# Fitting a nanobody to a clostridial esterase

This site on an esterase from Clostridia mixes charged side chains with nonpolar ones across helices, strands and loops. A binder has to cover the nonpolar surface while finding partners for the polar groups it shields from water. Here the binder is a 120-residue nanobody. All structures and binding outcomes below come from computation, not measurement.

Target sequence: MNSKIYEGASSIIEAQWENHKVIIYLPPSWNKKGSRVYPAVLVQDGDQALKAVTPVLSELEELWSKEKGREFVLVMICPLDRLSEYTPWSAHAMSSRFPDFKGGGNEYLASLETKLLPWLSNNYKVDQENVSLLGYSLGGLISVYALTIQNCWRHVAGICSSFWYDGWMSWIESKNISKDLISLCVHYGTGEGKGKSGPMERAAEYAEKTGELLSQRLPGKVTVTKDDGGHHSFAGQRYRNGLLWLNEQLGIS

Starting nanobody: QVQLQESGGGLVQAGGSLRLSCAASGSTSGIVMMGWYRQAPGKQRELLASILIGGSTDYADSVKDRFTISRDNAKNTVYLQINSLKPEDTAVYYCNSFVIYGPGNVKDYWGQGTQVTVSS

This is the structural model for those sequences.
């Protein structure tokens, strides 16, 4: 069932794709009866994404009115079982406050590629050959992980991605990255992990190493950026910078 | 403008429960999401649960099985049922409403907070 969150020149709607709630932003030129198709950006953690993305939309629309970047459909996907869908394999929980990670990421990513992309193409005029990913924390982890098992993503922005995840460094050191990827942004805070115990204590180190490795394997395609915050610092600005980066990449291609 | 008033906090023994309420008043027709946050001393404010205008809910991973957000639209009131409380749940709990007036024209409104203290 669809409900309208906002409608003006552009619109934001709540929809359901299978059992997932999705929040969809349609850019100002979007018209149900028109023939134009649009790139799309899929954003993990839909409810949090809505709050972080919405402040940026006027800046994007102003850029598009000046022919800077390229209009896109933005799809904010709410997870059903985040600790399963955003993890590539099972692992023990980091603390007693959390369930164990169930590692349902392969099925989740397959459903995005084989089911969500056609659904967006059929219903929202999305060019399913021009879809990008944006994710934060575990959402960043699963978005970058997608590049090791799929070839359908054009641009990926991983923000404060959970590269401390058990087995991640071994995985990424050994795996080929999608040749169809055009560009990747890895952003992290140098303060991530401070005051934590276990693998999370080294979160910033793992992010730095992942960024270096990917830059070496994908020359000219990887942007690595950092700030001095912790995991949750500057979240609004981090989302803004990720979206502006994606807009720039989509305007080039 | 939206005004938010939390209630229902207090002192409770570990293992106990509380029900927090948040009454919204003022220009409430534009609210698209309400949520509950908490902030312990020396820590960042963290999102616990949210509810969209369409009724869909979302929860932080750390509280998913213990906390329940619900809404009474007739009263413009959102509730947080907090069960199986632990000393680490001690914090000030804040209600939030999120209003979208247009692209890039958004506003967060916050209540003054209600203290929850969980004794061992």

Residues are numbered sequentially along each chain, without an antibody numbering scheme. Each design makes one mutation in the baseline, the best nanobody so far, and is compared with it.

## The CDR3 loop

Problem: The binder's D108 forms a salt bridge with the target's K51. What does D to F at position 108 do?

Solution: The design ranks far worse and has no reliable binding pose. Phenylalanine cannot balance the lysine's charge, so the lost bridge is the likely cause. D108 stays.

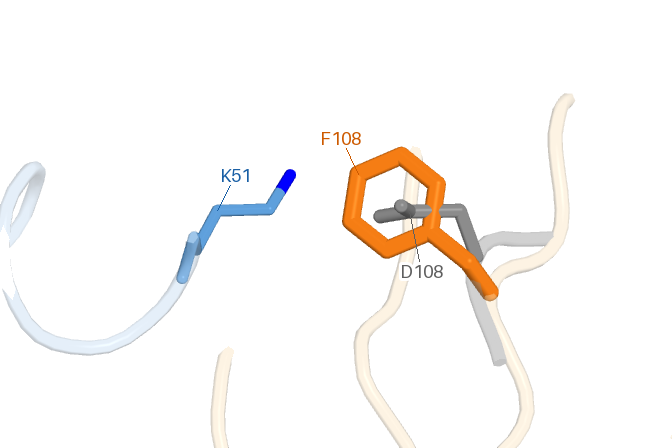
D to F at position 108 beside the target's K51, with the variant laid onto the earlier pose, the old side chain gray, the new one orange and target residues blue. Here and below, any dashes link polar atoms that lie close in one sampled model; only those that persist from model to model count as bonds in the text.

Problem: The binder's P103 rests against the target's Y6, L57, S58 and E61. How does P to R at position 103 fare?

Solution: Predicted binding is greatly reduced, and the nanobody's placement becomes uncertain. Arginine might seem a partner for E61, but it gives up a compact ring that probably both shapes the loop and fits this surface. P103 stays.

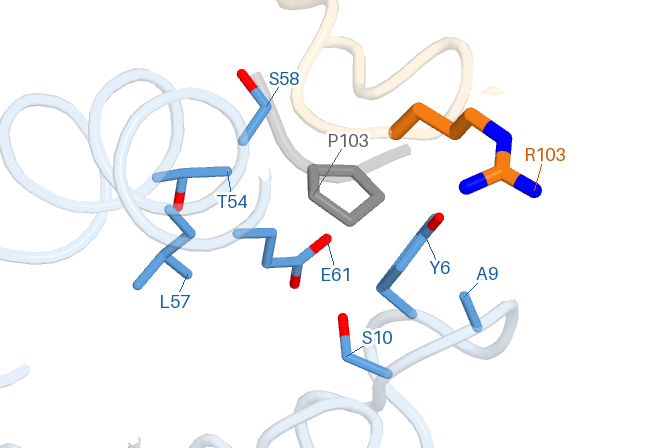
P to R at position 103, with target residues including Y6, L57, S58 and E61.

Problem: The binder's K107 makes no lasting contact with the target. What follows from K to R at position 107?

Solution: Predicted binding is essentially unchanged. Arginine also finds no steady partner, as might be expected of a swap that keeps the charge away from the interface. The baseline keeps K107.

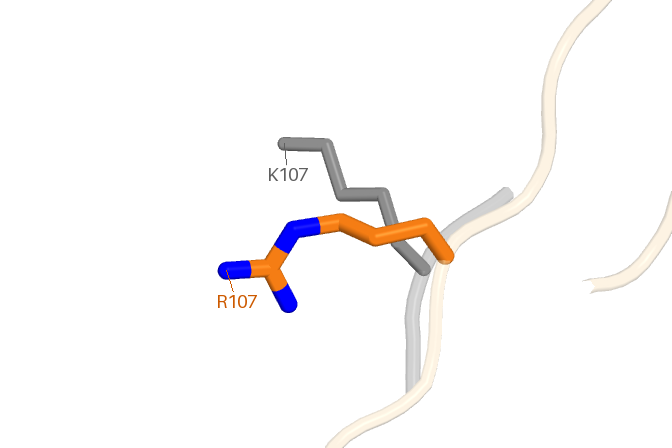
K to R at position 107, with no target residue near enough to be drawn.

Problem: The binder's I100 lies against the target's Y6 and T54. What is the effect of I to T at position 100?

Solution: This design ranks much lower, and no dependable pose emerges. Threonine keeps the branched shape but is smaller and carries a hydroxyl, which suggests that the spot needs nonpolar bulk. I100 is retained.

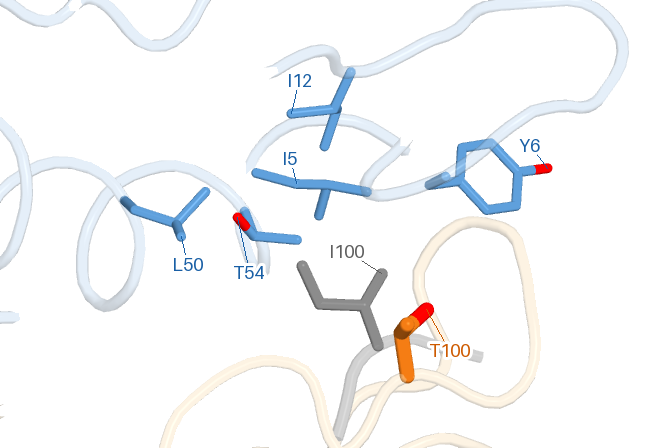
I to T at position 100, laid onto the earlier pose, with target residues including Y6 and T54.

## CDR1 and CDR2

Problem: In CDR1, the binder's V32 touches the target's I5. How does V to Y at position 32 compare?

Solution: It ranks worse, without a trustworthy pose. The large ring may not fit where valine makes a compact nonpolar contact. V32 stays.

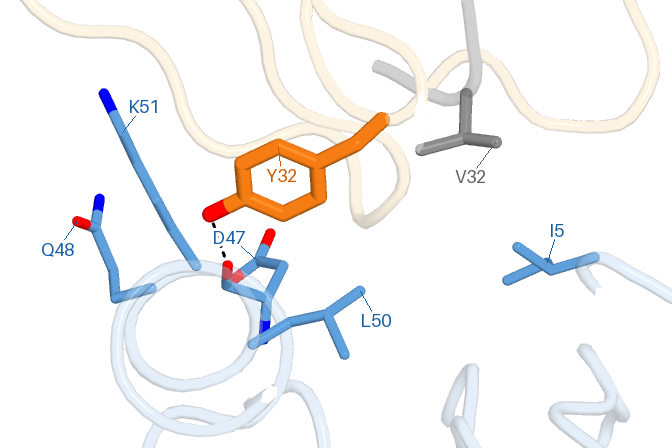
V to Y at position 32, with the target's I5, D47, Q48, L50 and K51.

Problem: In CDR2, the binder's G54 only grazes the target's S3 and E14. What comes of G to F at position 54?

Solution: Predicted binding is reduced, and the complex has no well-defined arrangement. Phenylalanine may crowd the site, or the loop may need backbone angles that glycine reaches most easily. G54 stays.

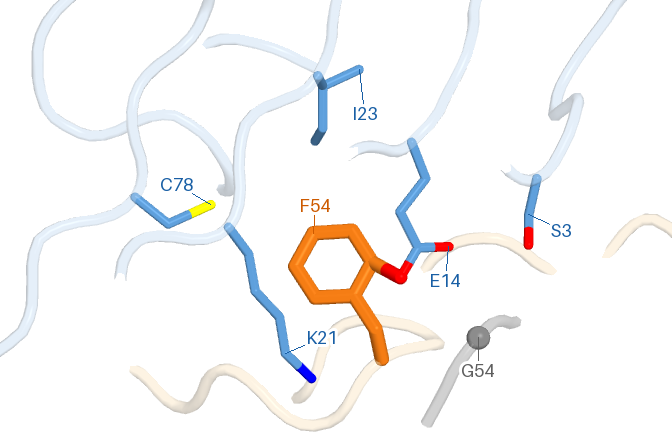
G to F at position 54, with target residues including S3 and E14.

Problem: The binder's D58 sits against the target's D47, which carries the same charge. What does D to S at position 58 do?

Solution: The design ranks better and becomes the baseline. Serine remains in contact with D47 and now hydrogen-bonds to it, so repulsion has probably given way to attraction. The gain comes even though the binder's M33 loses touch with the target's D47, and its L52 with the target's K21.

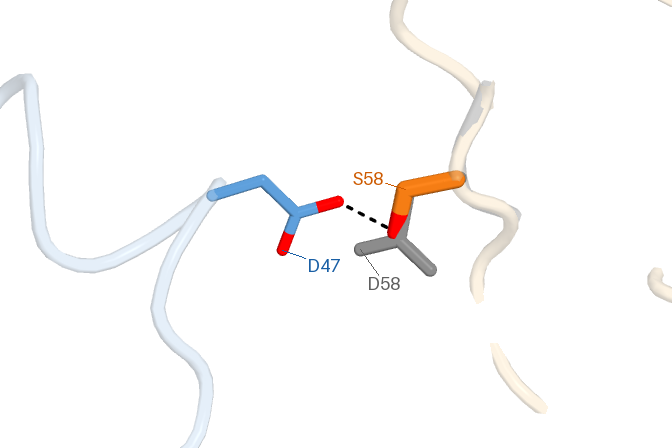
D to S at position 58, next to the target's D47.

Problem: The binder's L52 contacts the target's E14 and I23. How does L to M at position 52 fare?

Solution: The two rank about equally. Methionine reaches the target's I5, K21 and L50 and keeps E14, but leaves I23. This looks like an even trade between nonpolar side chains, and L52 stays.

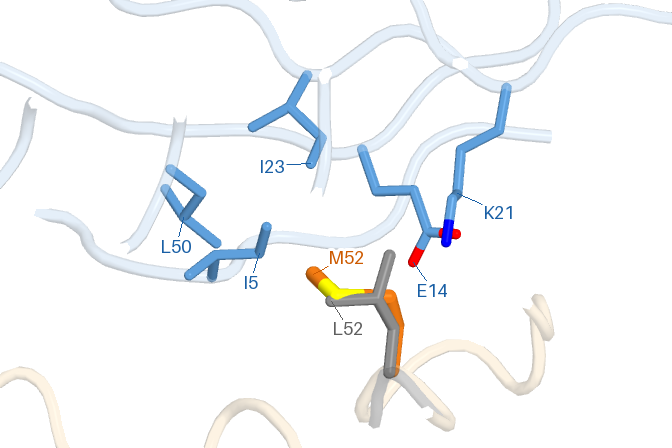
L to M at position 52, among the target's I5, E14, K21, I23 and L50.

## CDR3 at the helix, CDR2 at the strands

Problem: The binder's G104 forms a backbone-to-backbone hydrogen bond with the target's T54, in a helix. What follows from G to N at position 104?

Solution: The design ranks far lower, so the baseline stands. Asparagine hydrogen-bonds to the target's S58, but the bond to T54 disappears, as does the contact of the binder's P103 with the target's E61. The new polar contact apparently fails to repay those losses.

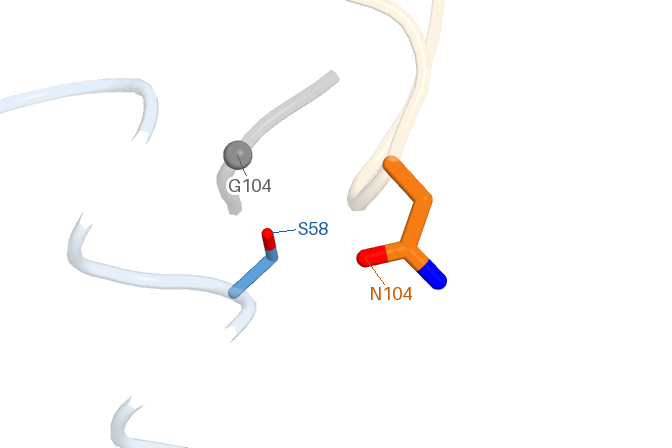
G to N at position 104 near the target's S58, with the old binder laid onto the new pose.

Problem: The binder's L52 still meets the target's E14 and I23. What is the effect of L to I at position 52?

Solution: Predicted binding is reduced. Isoleucine keeps both partners and adds the target's I5, so the contacts do not explain the drop. Branching closer to the backbone may be awkward here. L52 is kept.

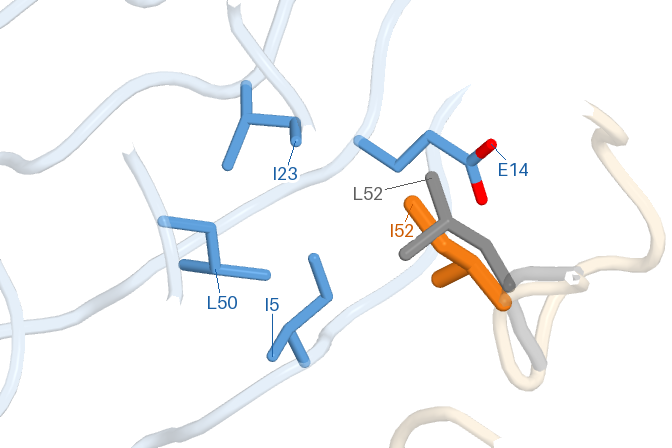
L to I at position 52, with the target's I5, E14, I23 and L50.

Problem: The binder's G104 still has its backbone bond to the target's T54. What comes of G to L at position 104?

Solution: Predicted binding is greatly improved, and this design is the new baseline. Leucine settles against the target's Y6, L57 and S58. The T54 bond goes, the binder's P103 leaves the target's Y6 and S58, and the binder's L47 leaves the target's Q48. Asparagine is similar in size and also loses the T54 bond, so burying nonpolar surface is probably what makes leucine worth the exchange.

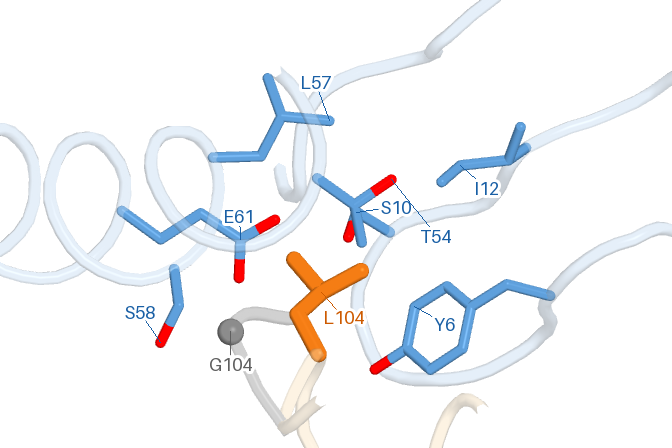
G to L at position 104, with target residues including Y6, T54, L57 and S58.

## CDR2 along the target's strands

Problem: The binder's S56 hydrogen-bonds to the target's E14 and touches its K21. How does S to L at position 56 compare?

Solution: It ranks higher and takes over as the baseline. Leucine bonds to E14 through its backbone and lies across the target's E14, A15, Q16 and K21. It probably benefits from covering the carbon-rich parts of these residues while E14 keeps a partner.

Elsewhere, the binder's M33 and Q44 gain contact with the target's L50 and H232, respectively, and the binder's S50 bonds to the target's K21. The binder's D61 loses its salt bridge with the target's R82 and its contact with the target's F98.

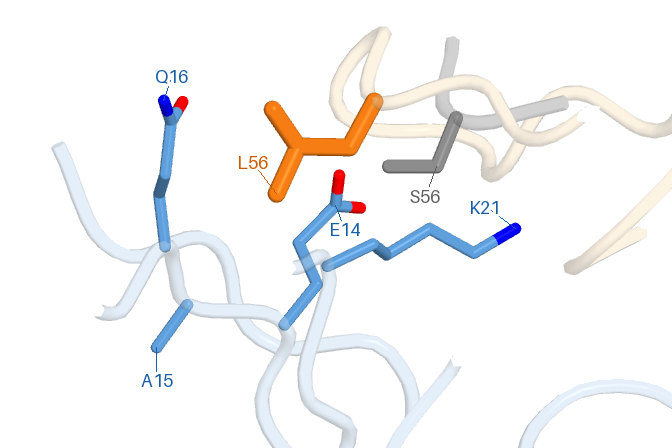
S to L at position 56, with the target's E14, A15, Q16 and K21.

Problem: The binder's L56 spans the target's E14, A15, Q16 and K21, with a backbone bond to E14. What does L to P at position 56 do?

Solution: The design ranks much worse, and L56 stays. Proline touches only E14 and K21, and the backbone bond vanishes, probably because proline has no amide hydrogen to donate. The binder's S50 also loses its bonds to the target's K21 and D47, and the binder's I53 leaves the target's I5. Renewed contacts of the binder's S58 and D61 with the target's D47 and R82 do not appear to compensate.

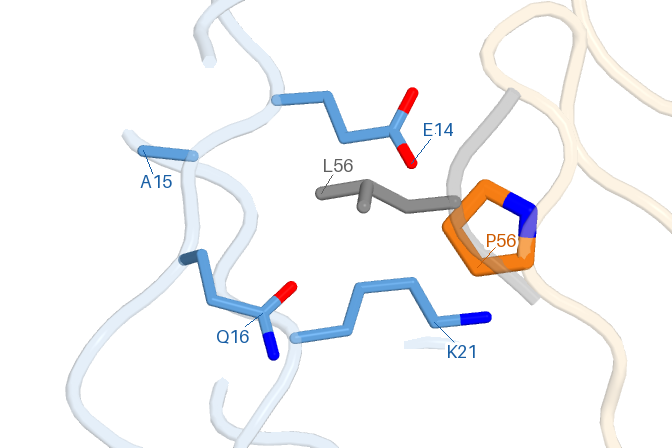
L to P at position 56, with the target's E14, A15, Q16 and K21.

Problem: In the current baseline, the binder's L52 touches the target's I5, E14, K21 and I23. How does L to M at position 52 fare in this setting?

Solution: The ranking hardly moves. Methionine meets the same residues and seems to do the same job, so L52 remains.

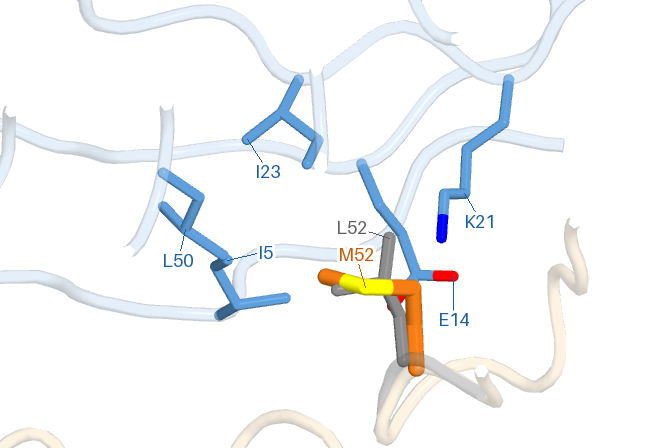
L to M at position 52, with the target's I5, E14, K21, I23 and L50.

## The whole interface

The best design carries D to S at position 58, G to L at position 104 and S to L at position 56. It ranks far better than the starting nanobody, and its interface is predicted with confidence.

Best design: QVQLQESGGGLVQAGGSLRLSCAASGSTSGIVMMGWYRQAPGKQRELLASILIGGLTSYADSVKDRFTISRDNAKNTVYLQINSLKPEDTAVYYCNSFVIYGPLNVKDYWGQGTQVTVSS

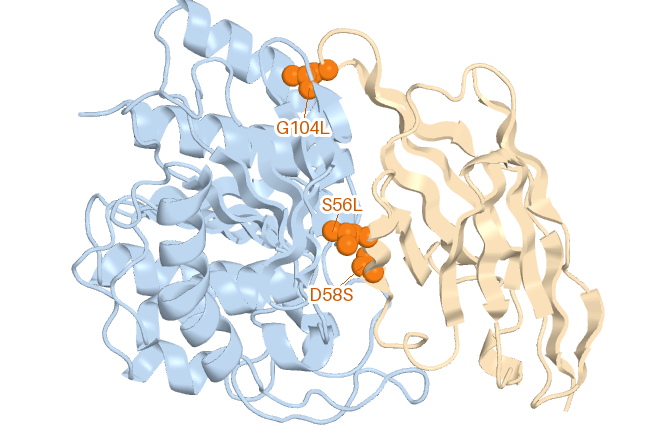
The whole complex, with the target pale blue, the binder pale orange and the side chains that differ from the start shown as orange spheres.

Around the target's Y6, T54 and L57, the predictions favor nonpolar side chains, supplied by the binder's I100 and L104. Smaller or similar-sized polar replacements there fare badly. Near the target's K51 they favor the negative charge of the binder's D108, while beside the target's D47 they favor a neutral hydrogen-bond donor at position 58 over another acid.

Along the target's strands, the predictions favor leucine at binder position 56, with its backbone free to bond to the target's E14, and leucine or methionine at position 52. They argue against proline at 56, isoleucine at 52, aromatic rings at 32 and 54, and arginine in place of the proline at 103.